# A helical minibinder against a YolD-like protein

The starting design is a 92-residue minibinder that lays its second helix across a YolD-like protein from Rossellomorea. Every structure and every verdict on binding here comes from prediction, not measurement.

The target sequence, possibly a single domain of the protein: MIRDRGKIKWTSLMLPEHVKELRDIWEEFERDTKPEVDIFALSEMEERIRYAMEYHLLLRMKIWNELKGKCEMKTGTIHYLNERDRNLMIECGDEGFVRVRVEDLISVDVVE

The starting design: GLEEQIRQTRRIIRRLSRMLDELKKQMKDAKRKAYEAYAKSGGKGDTPEEMRYEREYWRLRAAYMRVLIRKWLLQKYLRILKRRLAAQRAQQ

This is the structural model for those sequences.
């Protein structure tokens, strides 16, 4: 991350703690706003999830990553629903099992 | 408006919660009956009766999961409605 977005001819004058502060500011500036999901989108998501669970189909999911402030795409099959934590446990092939919070689920499509 | 949508969504969530409780009771009952069939066979396993109750258990579990995901997505929607209502009231 560049202090003052491109100002940096003086990097030898920067203390390590200032480098972290500039990185944090830059990352906050780059954060997206978490998308809102309307009722029709939630209804479609529900139907696709139920369909995929019934037929063991591959889902492509758009998932909000709160730590990064960005959406991420993951593809996998629903393995388990953890009722206590309200997570879907998704088997994502190369990544193994991934926990997806329902609160962070933005959209879902069935992969053909 | 938003207030009515919130009330209606809460009502649906409560109904889904009751359905989940009932499905859980039925799953427990099916599991018990499968075990009783197993014991009645002298521990042979995979008798037709045991398999019927095991099939019923898995059918109920599938139904449970479908209701559960519906409840979770409505709870997510409820949070959205509450945020919108708070924003609306802050503008007044």
């Amino acid at each position: 991350m560049i202090r003052d977005r491109g100002k940096i001819k003086w990097t030898s004058l920067m203390l390590p703690e200032h480098v972290k502060e500039l990185r944090d500011i830059w990352e906050e500036f780059e954060r997206d706003t978490k998308p809102e999901v309307d009722i029709f989108a939630l209804s479609e998501m529900e139907e696709r999830i139920r369909y995929a669970m019934e037929y063991h189909l591959l889902l492509r999911m758009k998932i909000w990553n709160e730590l990064k402030g960005k959406c991420e795409m993951k593809t996998g099959t629903i393995h388990y629903l953890n009722e206590r934590d309200r997570n879907l446990m998704i088997e994502c092939g190369d990544e193994g099992f991934v926990r997806v919070r329902v609160e962070d689920l933005i959209s879902v499509d069935v992969v053909e | 408006g938003l207030e009515e949508q919130i009330r209606q969504t809460r009502r649906i969530i409560r109904r889904l919660s009751r359905m989940l409780d009932e499905l859980k009771k039925q799953m427990k009952d099916a599991k018990r009956k499968a075990y009783e069939a197993y014991a009645k066979s002298g521990g042979k396993g995979d008798t037709p009766e045991e398999m019927r109750y095991e099939r019923e258990y898995w059918r109920l579990r599938a139904a449970y999961m479908r209701v559960l995901i519906r409840k979770w997505l409505l709870q997510k929607y409820l949070r959205i409605l509450k945020r919108r209502l708070a924003a609306q009231r802050a503008q007044q």

In the middle of the interface, binder Met65, Leu68 and Trp72 gather around Leu81 on a target strand. Nearby, target Glu83 takes a hydrogen bond from binder Tyr64 and a salt bridge from Lys24 of the binder's first helix. Along one flank, binder Ile69, Arg70, Leu73 and Tyr77 follow the target helix that carries Ile39, Leu42, Glu46 and Arg50. Binder Lys76 and Arg79 reach toward target Val102 and Glu103.

Each round edits the best design so far, the parent sequence, and is judged against it. Edited positions always belong to the binder.

## The helical flank and the strand beside it

Round 1 pairs Leu73→Asn with Ile80→Leu. Leu73 rests against target Met45 and Glu46, and Ile80 against target Glu36. By the model, the variant is less likely to bind. It cannot be placed reliably, so there are no new contacts to read. A polar amide may be a poor substitute for leucine against the target helix, but either edit could be responsible.

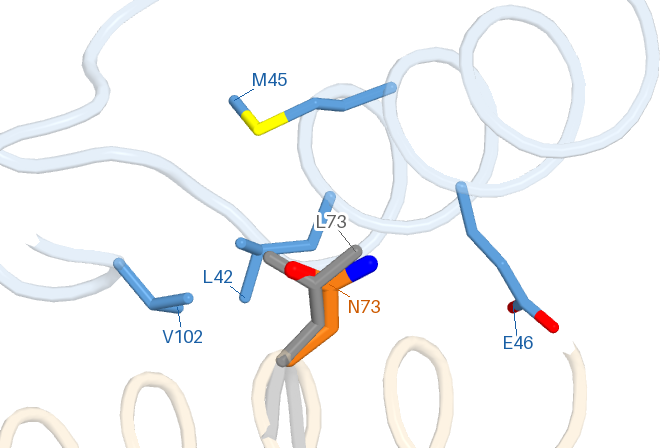
Leu73→Asn laid onto the parent's pose, with the old side chain in gray, the new one in orange, and target Leu42, Met45, Glu46 and Val102 in blue. In every panel, a dashed line is a polar contact in that particular model; some don't hold up in repeat predictions, and the text doesn't count them.

Round 2 makes Trp72→Gln and Tyr77→Val. The tryptophan spreads over target Leu81, Asn82, Glu83, Arg86, Asn87 and Val102, while the tyrosine covers target Ile39 and Leu42. Binding becomes less likely in the prediction, and the docking is uncertain. Losing both aromatic side chains probably removes much buried surface, though the cost cannot be divided between them.

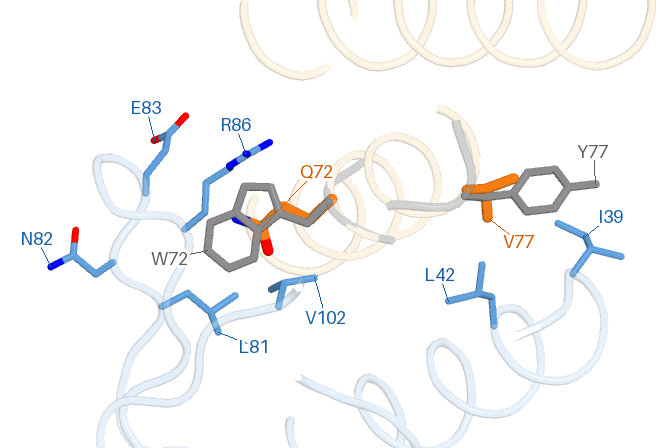
Trp72→Gln and Tyr77→Val on the parent's pose, with target residues including Ile39, Leu42, Leu81 and Val102.

Round 3 tries Leu68→Ser, at a residue that lies against target Leu81 and Glu83. The model finds this variant far less likely to bind and settles on no clear arrangement. Serine is short and polar, so it presumably leaves the target leucine poorly covered.

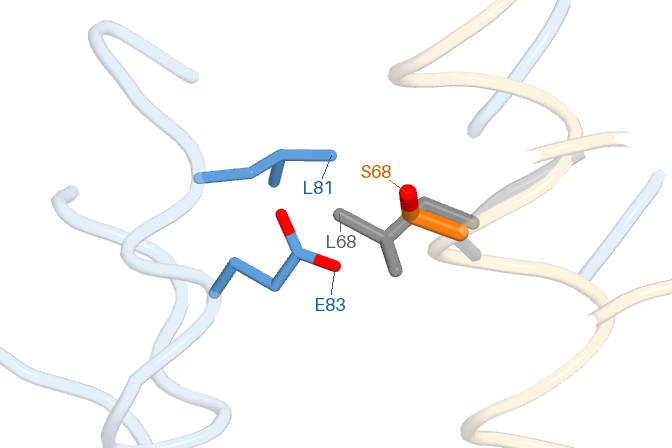
Leu68→Ser overlaid on the parent's pose beside target Leu81 and Glu83.

Round 4 combines Arg70→His and Arg83→Asn. Arg70 lies along target Glu46 and forms a salt bridge with it, while also sitting near the like charge of target Arg50. Binder Arg83 has no lasting contact. The predicted chance of binding falls sharply, and no dependable complex emerges. The salt bridge is the natural suspect, since histidine is shorter and mostly neutral, but this pair does not isolate it.

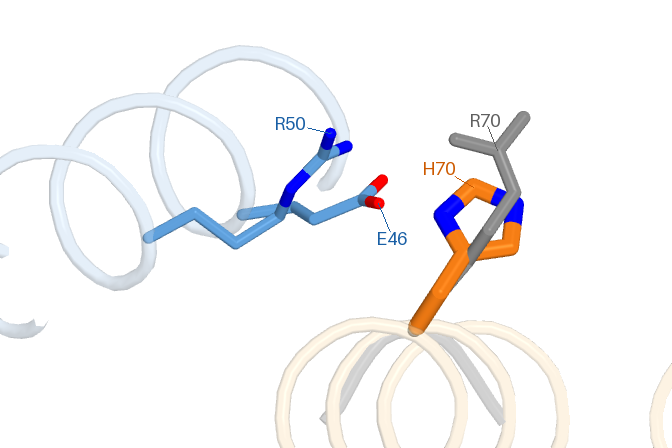
Arg70→His on the parent's pose, with target Glu46 and Arg50.

Round 5 makes Leu73→Ala, trimming the side chain that meets target Met45 and Glu46. The design comes out less likely to bind, by the model, with its placement unresolved. Alanine suits a helix well, so lost packing is a likelier explanation than a damaged binder fold.

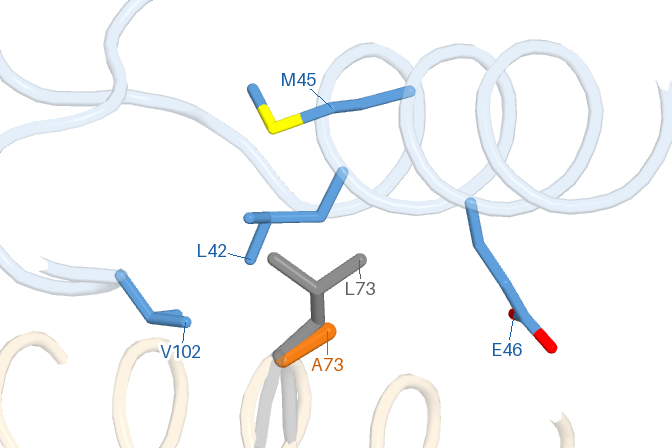
Leu73→Ala set into the parent's pose among target Leu42, Met45, Glu46 and Val102.

Round 6 introduces Ile69→Met where the binder touches target Ile49 and Arg50. The model rates binding less likely and offers no trustworthy geometry. Both residues are hydrophobic, so shape may matter here: methionine is longer and has more flexibility to lose on burial. The starting design is still the parent sequence.

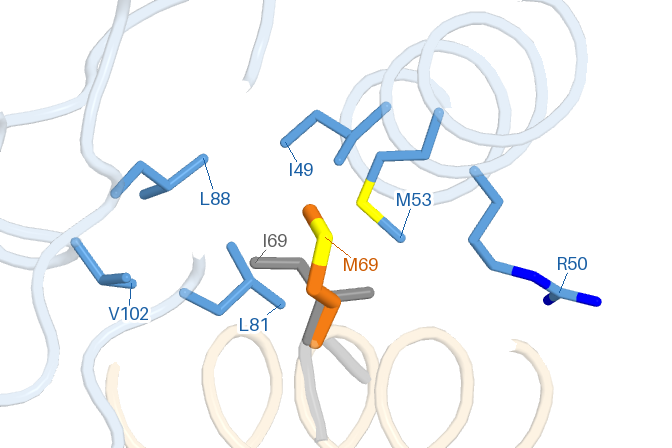
Ile69→Met on the parent's pose, with target residues including Ile49, Arg50 and Met53.

## The Val102 patch and the charged edges

Round 7 tests Lys76→Ile. The lysine runs past target Val37, Leu42 and Val102 and hydrogen-bonds to the backbone of target Val102, Glu103 and Leu105. This variant is more likely to bind, by the model, and becomes the parent sequence.

Ile76 nestles against target Leu42, Val102 and Glu103. Elsewhere, binder Trp72 gains contact with target Leu88, and binder Arg79 comes near the like charge of target Arg86. Binder Tyr64 and Tyr77 lose their packing against target Glu83 and Leu42, respectively, and the salt bridge from binder Arg84 to target Glu36 disappears. A plausible reading is that the lysine's hydrogen bonds do not repay the cost of drawing its charge out of water, whereas isoleucine covers this largely nonpolar patch without that penalty.

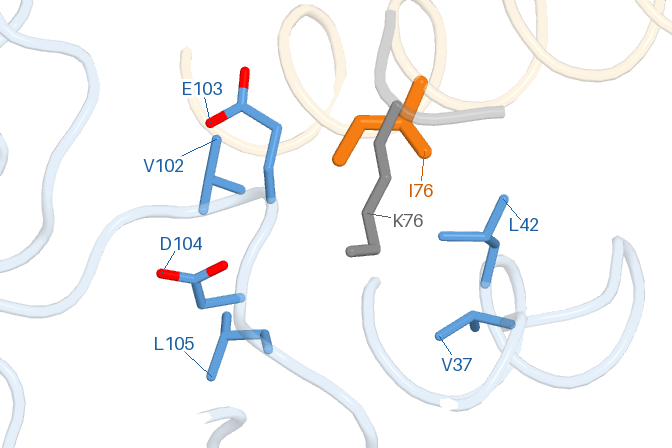
Lys76→Ile with target Val37, Leu42, Val102, Glu103, Asp104 and Leu105.

Round 8 applies Arg70→Asn to the residue that leans on target Glu46 and pairs with its charge. Predicted binding is much less likely, and the complex is poorly defined. With the edit standing alone, the cost belongs to position 70. Asparagine has no charge to offer the glutamate and probably lacks the reach as well.

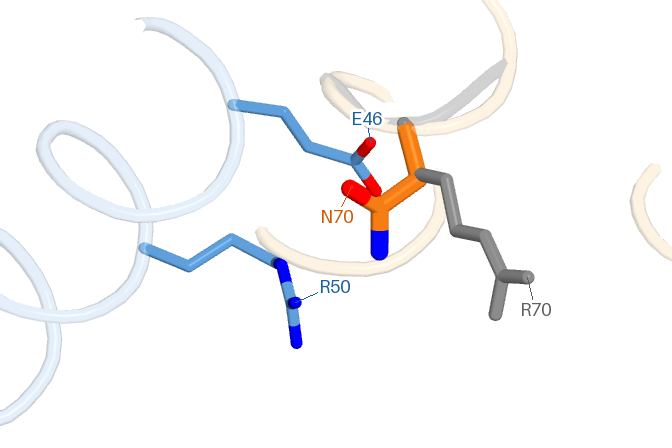
Arg70→Asn superimposed on the parent's pose near target Glu46 and Arg50.

Round 9 brings together Tyr64→Leu and Arg79→Phe. Tyr64 hydrogen-bonds to target Glu83, and Arg79 forms a salt bridge with target Glu103, close to target Arg86. The pair leaves the design far less likely to bind in the model, without a credible docking. Neither replacement can keep its predecessor's polar interaction, and position 64 also loses its ring. Any of these losses might contribute.

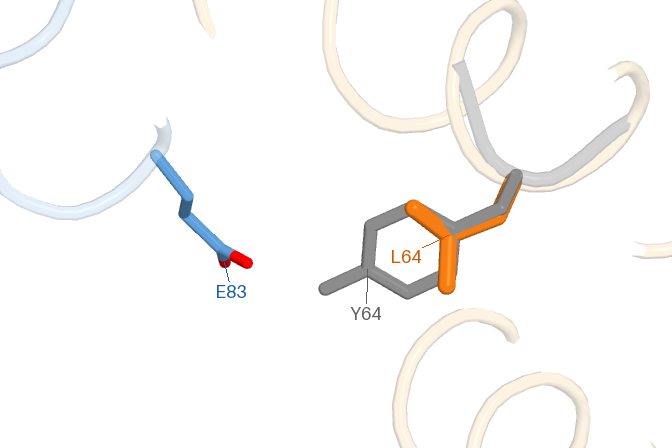
Tyr64→Leu on the parent's pose next to target Glu83.

Round 10 makes Lys82→Gln, at a position with no persistent target partner. By the model, the likelihood of binding is essentially unchanged, and the edit is not kept. The glutamine also stays clear of the target, which probably explains the indifference. Other contacts shift with no apparent net effect: binder Tyr64 and Tyr77 regain their packing against target Glu83 and Leu42, while binder Trp72 lets go of target Leu88.

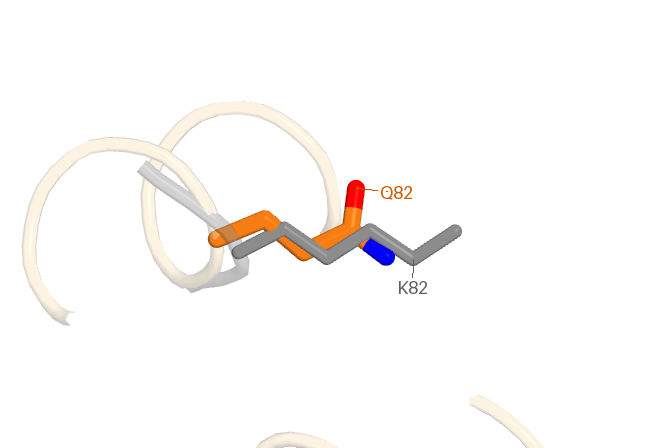
Lys82→Gln, with no target residue near enough to be drawn.

## The central face around target Leu81

Round 11 repeats Leu68→Ser, now alongside Ile76, with the leucine still touching target Leu81 and Glu83. Once again the model makes binding far less likely and cannot position the binder with certainty. The isoleucine two turns along the helix apparently does not make up for a gap here.

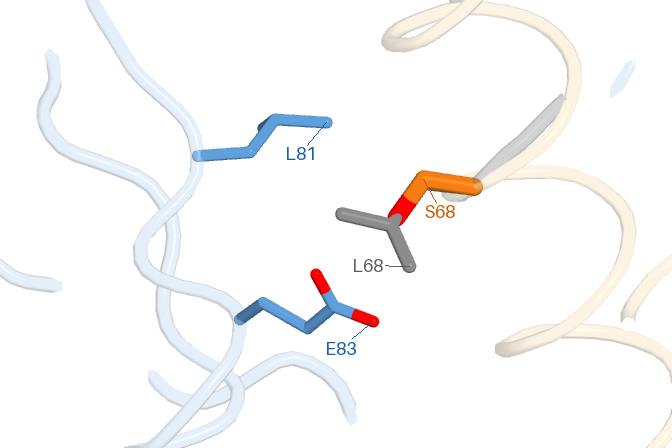
Leu68→Ser laid onto the current parent's pose, with target Leu81 and Glu83.

Round 12 tries Leu68→Tyr at that same contact with target Leu81 and Glu83. This variant is also much less likely to bind, according to the model, and its pose is doubtful. More bulk evidently is no substitute for leucine. A long, rigid phenol may simply not fit between the binder helix and the target strand.

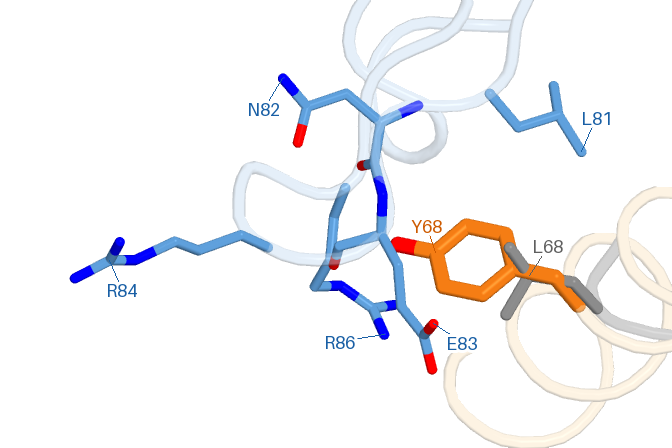
Leu68→Tyr on the parent's pose, with target Leu81, Asn82, Glu83, Arg84 and Arg86.

Round 13 makes Trp72→Met. In this parent the indole touches target Leu81, Asn82, Glu83, Arg86, Asn87, Leu88 and Val102. The model judges the variant about as likely to bind, and the parent sequence keeps its tryptophan.

Met72 holds on to target Leu81, Arg86, Asn87 and Val102. Around it, binder Ile69 picks up target Leu81 and binder Lys71 forms a salt bridge with target Glu83, while a hydrogen bond from binder Gln75 to target Arg86 is lost. The site seems to need a sizeable nonpolar side chain, though not necessarily an aromatic one.

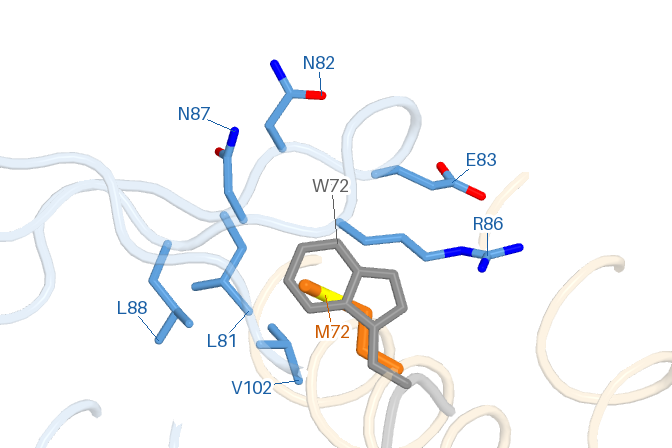
Trp72→Met among target residues including Leu81, Arg86, Asn87, Leu88 and Val102.

Round 14 puts Trp72→Asn into the same site, between target Leu81, Leu88 and Val102. The computed likelihood of binding drops steeply, leaving no firm structure to inspect. Set beside methionine, asparagine looks too short and too polar for this surface. That reading also fits the glutamine of round 2, although a second edit accompanies it there.

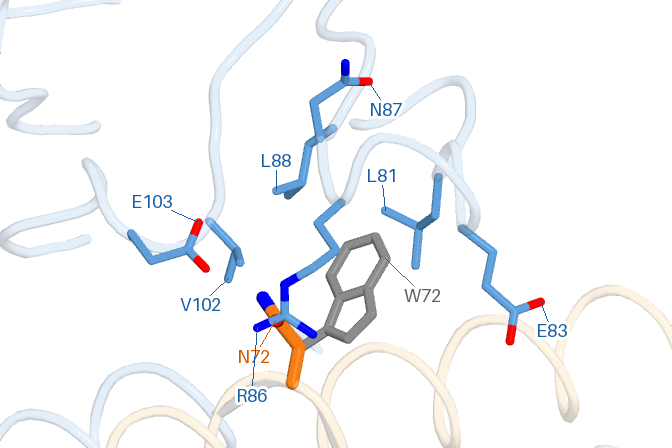
Trp72→Asn on the parent's pose, with target residues including Leu81, Arg86, Leu88 and Val102.

Round 15 takes Leu73→Asn by itself, in a parent where the leucine touches target Glu46. Binding is far less likely, by the model, and the binder's position is unclear. Together with the alanine result, this suggests a need for nonpolar bulk. That is reasonable even opposite a glutamate, whose methylene groups offer a surface for a leucine to lie against.

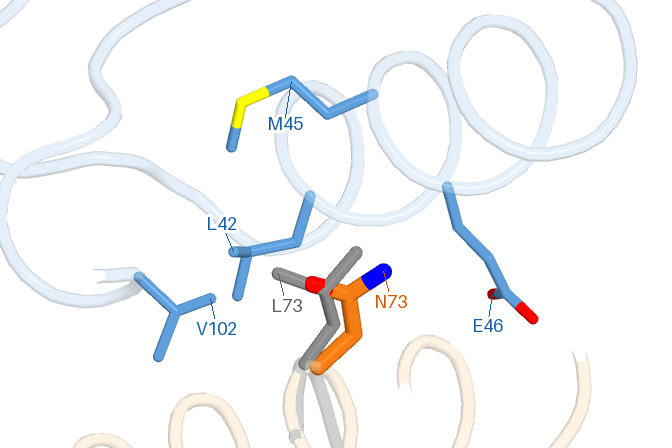
Leu73→Asn overlaid on the current parent's pose, with target Leu42, Met45, Glu46 and Val102.

Round 16 introduces Leu68→Arg, again opposite target Leu81 and Glu83. The model considers the result much less likely to bind and gives no convincing complex. Arginine could in principle pair with the glutamate, but it would probably also press a charge against the target leucine. Serine, tyrosine and arginine all point toward a preference for a medium-sized aliphatic residue.

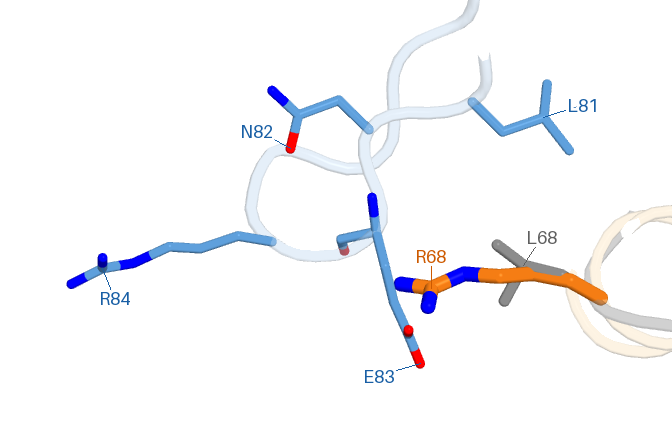
Leu68→Arg on the parent's pose beside target Leu81, Asn82, Glu83 and Arg84.

## The Glu83 rim and the target helix

Round 17 makes Tyr64→Phe, removing the hydroxyl from a residue that hydrogen-bonds to target Glu83. The model calls the variant more likely to bind, so Phe64 joins Ile76 in the parent sequence. The ring now rests against target Glu83, and binder Ile76 loses its contact with target Glu103. The hydrogen bond appears dispensable, perhaps because water or binder Lys24 can satisfy the carboxylate. Its loss alone is therefore an unlikely explanation for round 9.

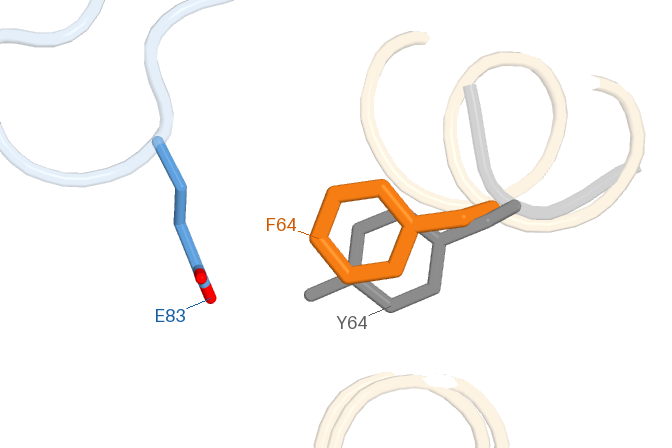
Tyr64→Phe beside target Glu83.

Round 18 combines Ile69→Leu and Tyr77→Lys. Ile69 touches target Ile49 and Arg50, and Tyr77 touches target Ile39. Binding is more likely in the prediction, and both edits are carried forward.

Leu69 keeps target Ile49 and exchanges Arg50 for Glu46, while Lys77 still lies against target Ile39, presumably through its aliphatic stem. Binder Met65 also gains target Tyr80, and the binder's own Leu81 reaches target Ile39. New contacts toward both ends suggest a small reseating of the helix. Leucine may fit where methionine does not, or lysine may suit the acidic neighbourhood, but neither edit is tested alone.

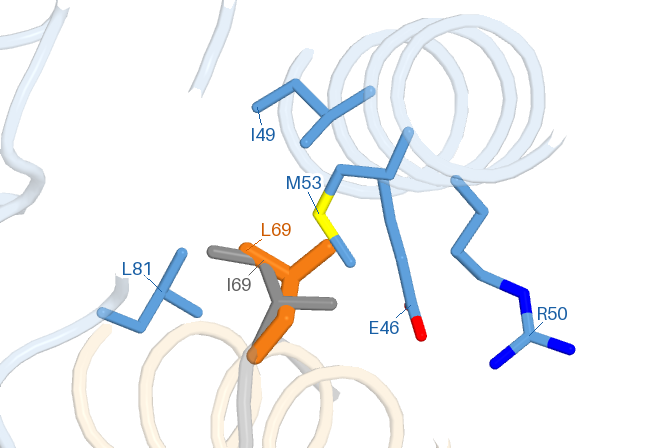
Ile69→Leu with target Glu46, Ile49, Arg50, Met53 and Leu81.

## The interface as a whole

The best design is the one from round 18, carrying Tyr64→Phe, Ile69→Leu, Lys76→Ile and Tyr77→Lys. By the model it is far more likely to bind than the start, and its interface is predicted with confidence.

Its sequence: GLEEQIRQTRRIIRRLSRMLDELKKQMKDAKRKAYEAYAKSGGKGDTPEEMRYEREYWRLRAAFMRVLLRKWLLQIKLRILKRRLAAQRAQQ

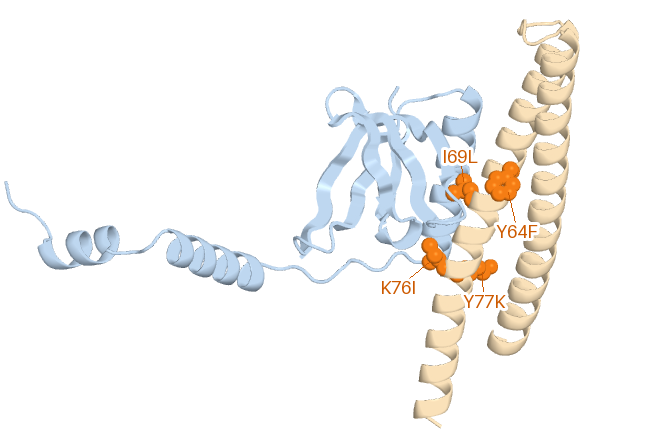
The whole final complex, with the target in pale blue, the binder in pale orange, and side chains that differ from the start as orange spheres.

The predictions favor a helix with a continuous nonpolar stripe at binder positions 68, 72, 73 and 76. Leucine is preferred at 68, over target Leu81, and at 73, against the target helix. Position 72 needs a large hydrophobic side chain, with tryptophan and methionine about equal. At 76, isoleucine is favored over lysine against target Leu42 and Val102.

Along the edges, the model favors arginine at binder position 70, opposite target Glu46, and phenylalanine over tyrosine at 64, beside target Glu83. Binder Leu69 and Lys77 are supported only as a pair. The salt bridge from binder Arg79 to target Glu103 is sensible to keep, though its separate worth is untested, while binder position 82 makes no steady contact and tolerates glutamine.

The changes to avoid, on these predictions, are small or polar residues at 68, 72 and 73, tyrosine or arginine at 68, methionine at 69, and a short neutral side chain in place of Arg70.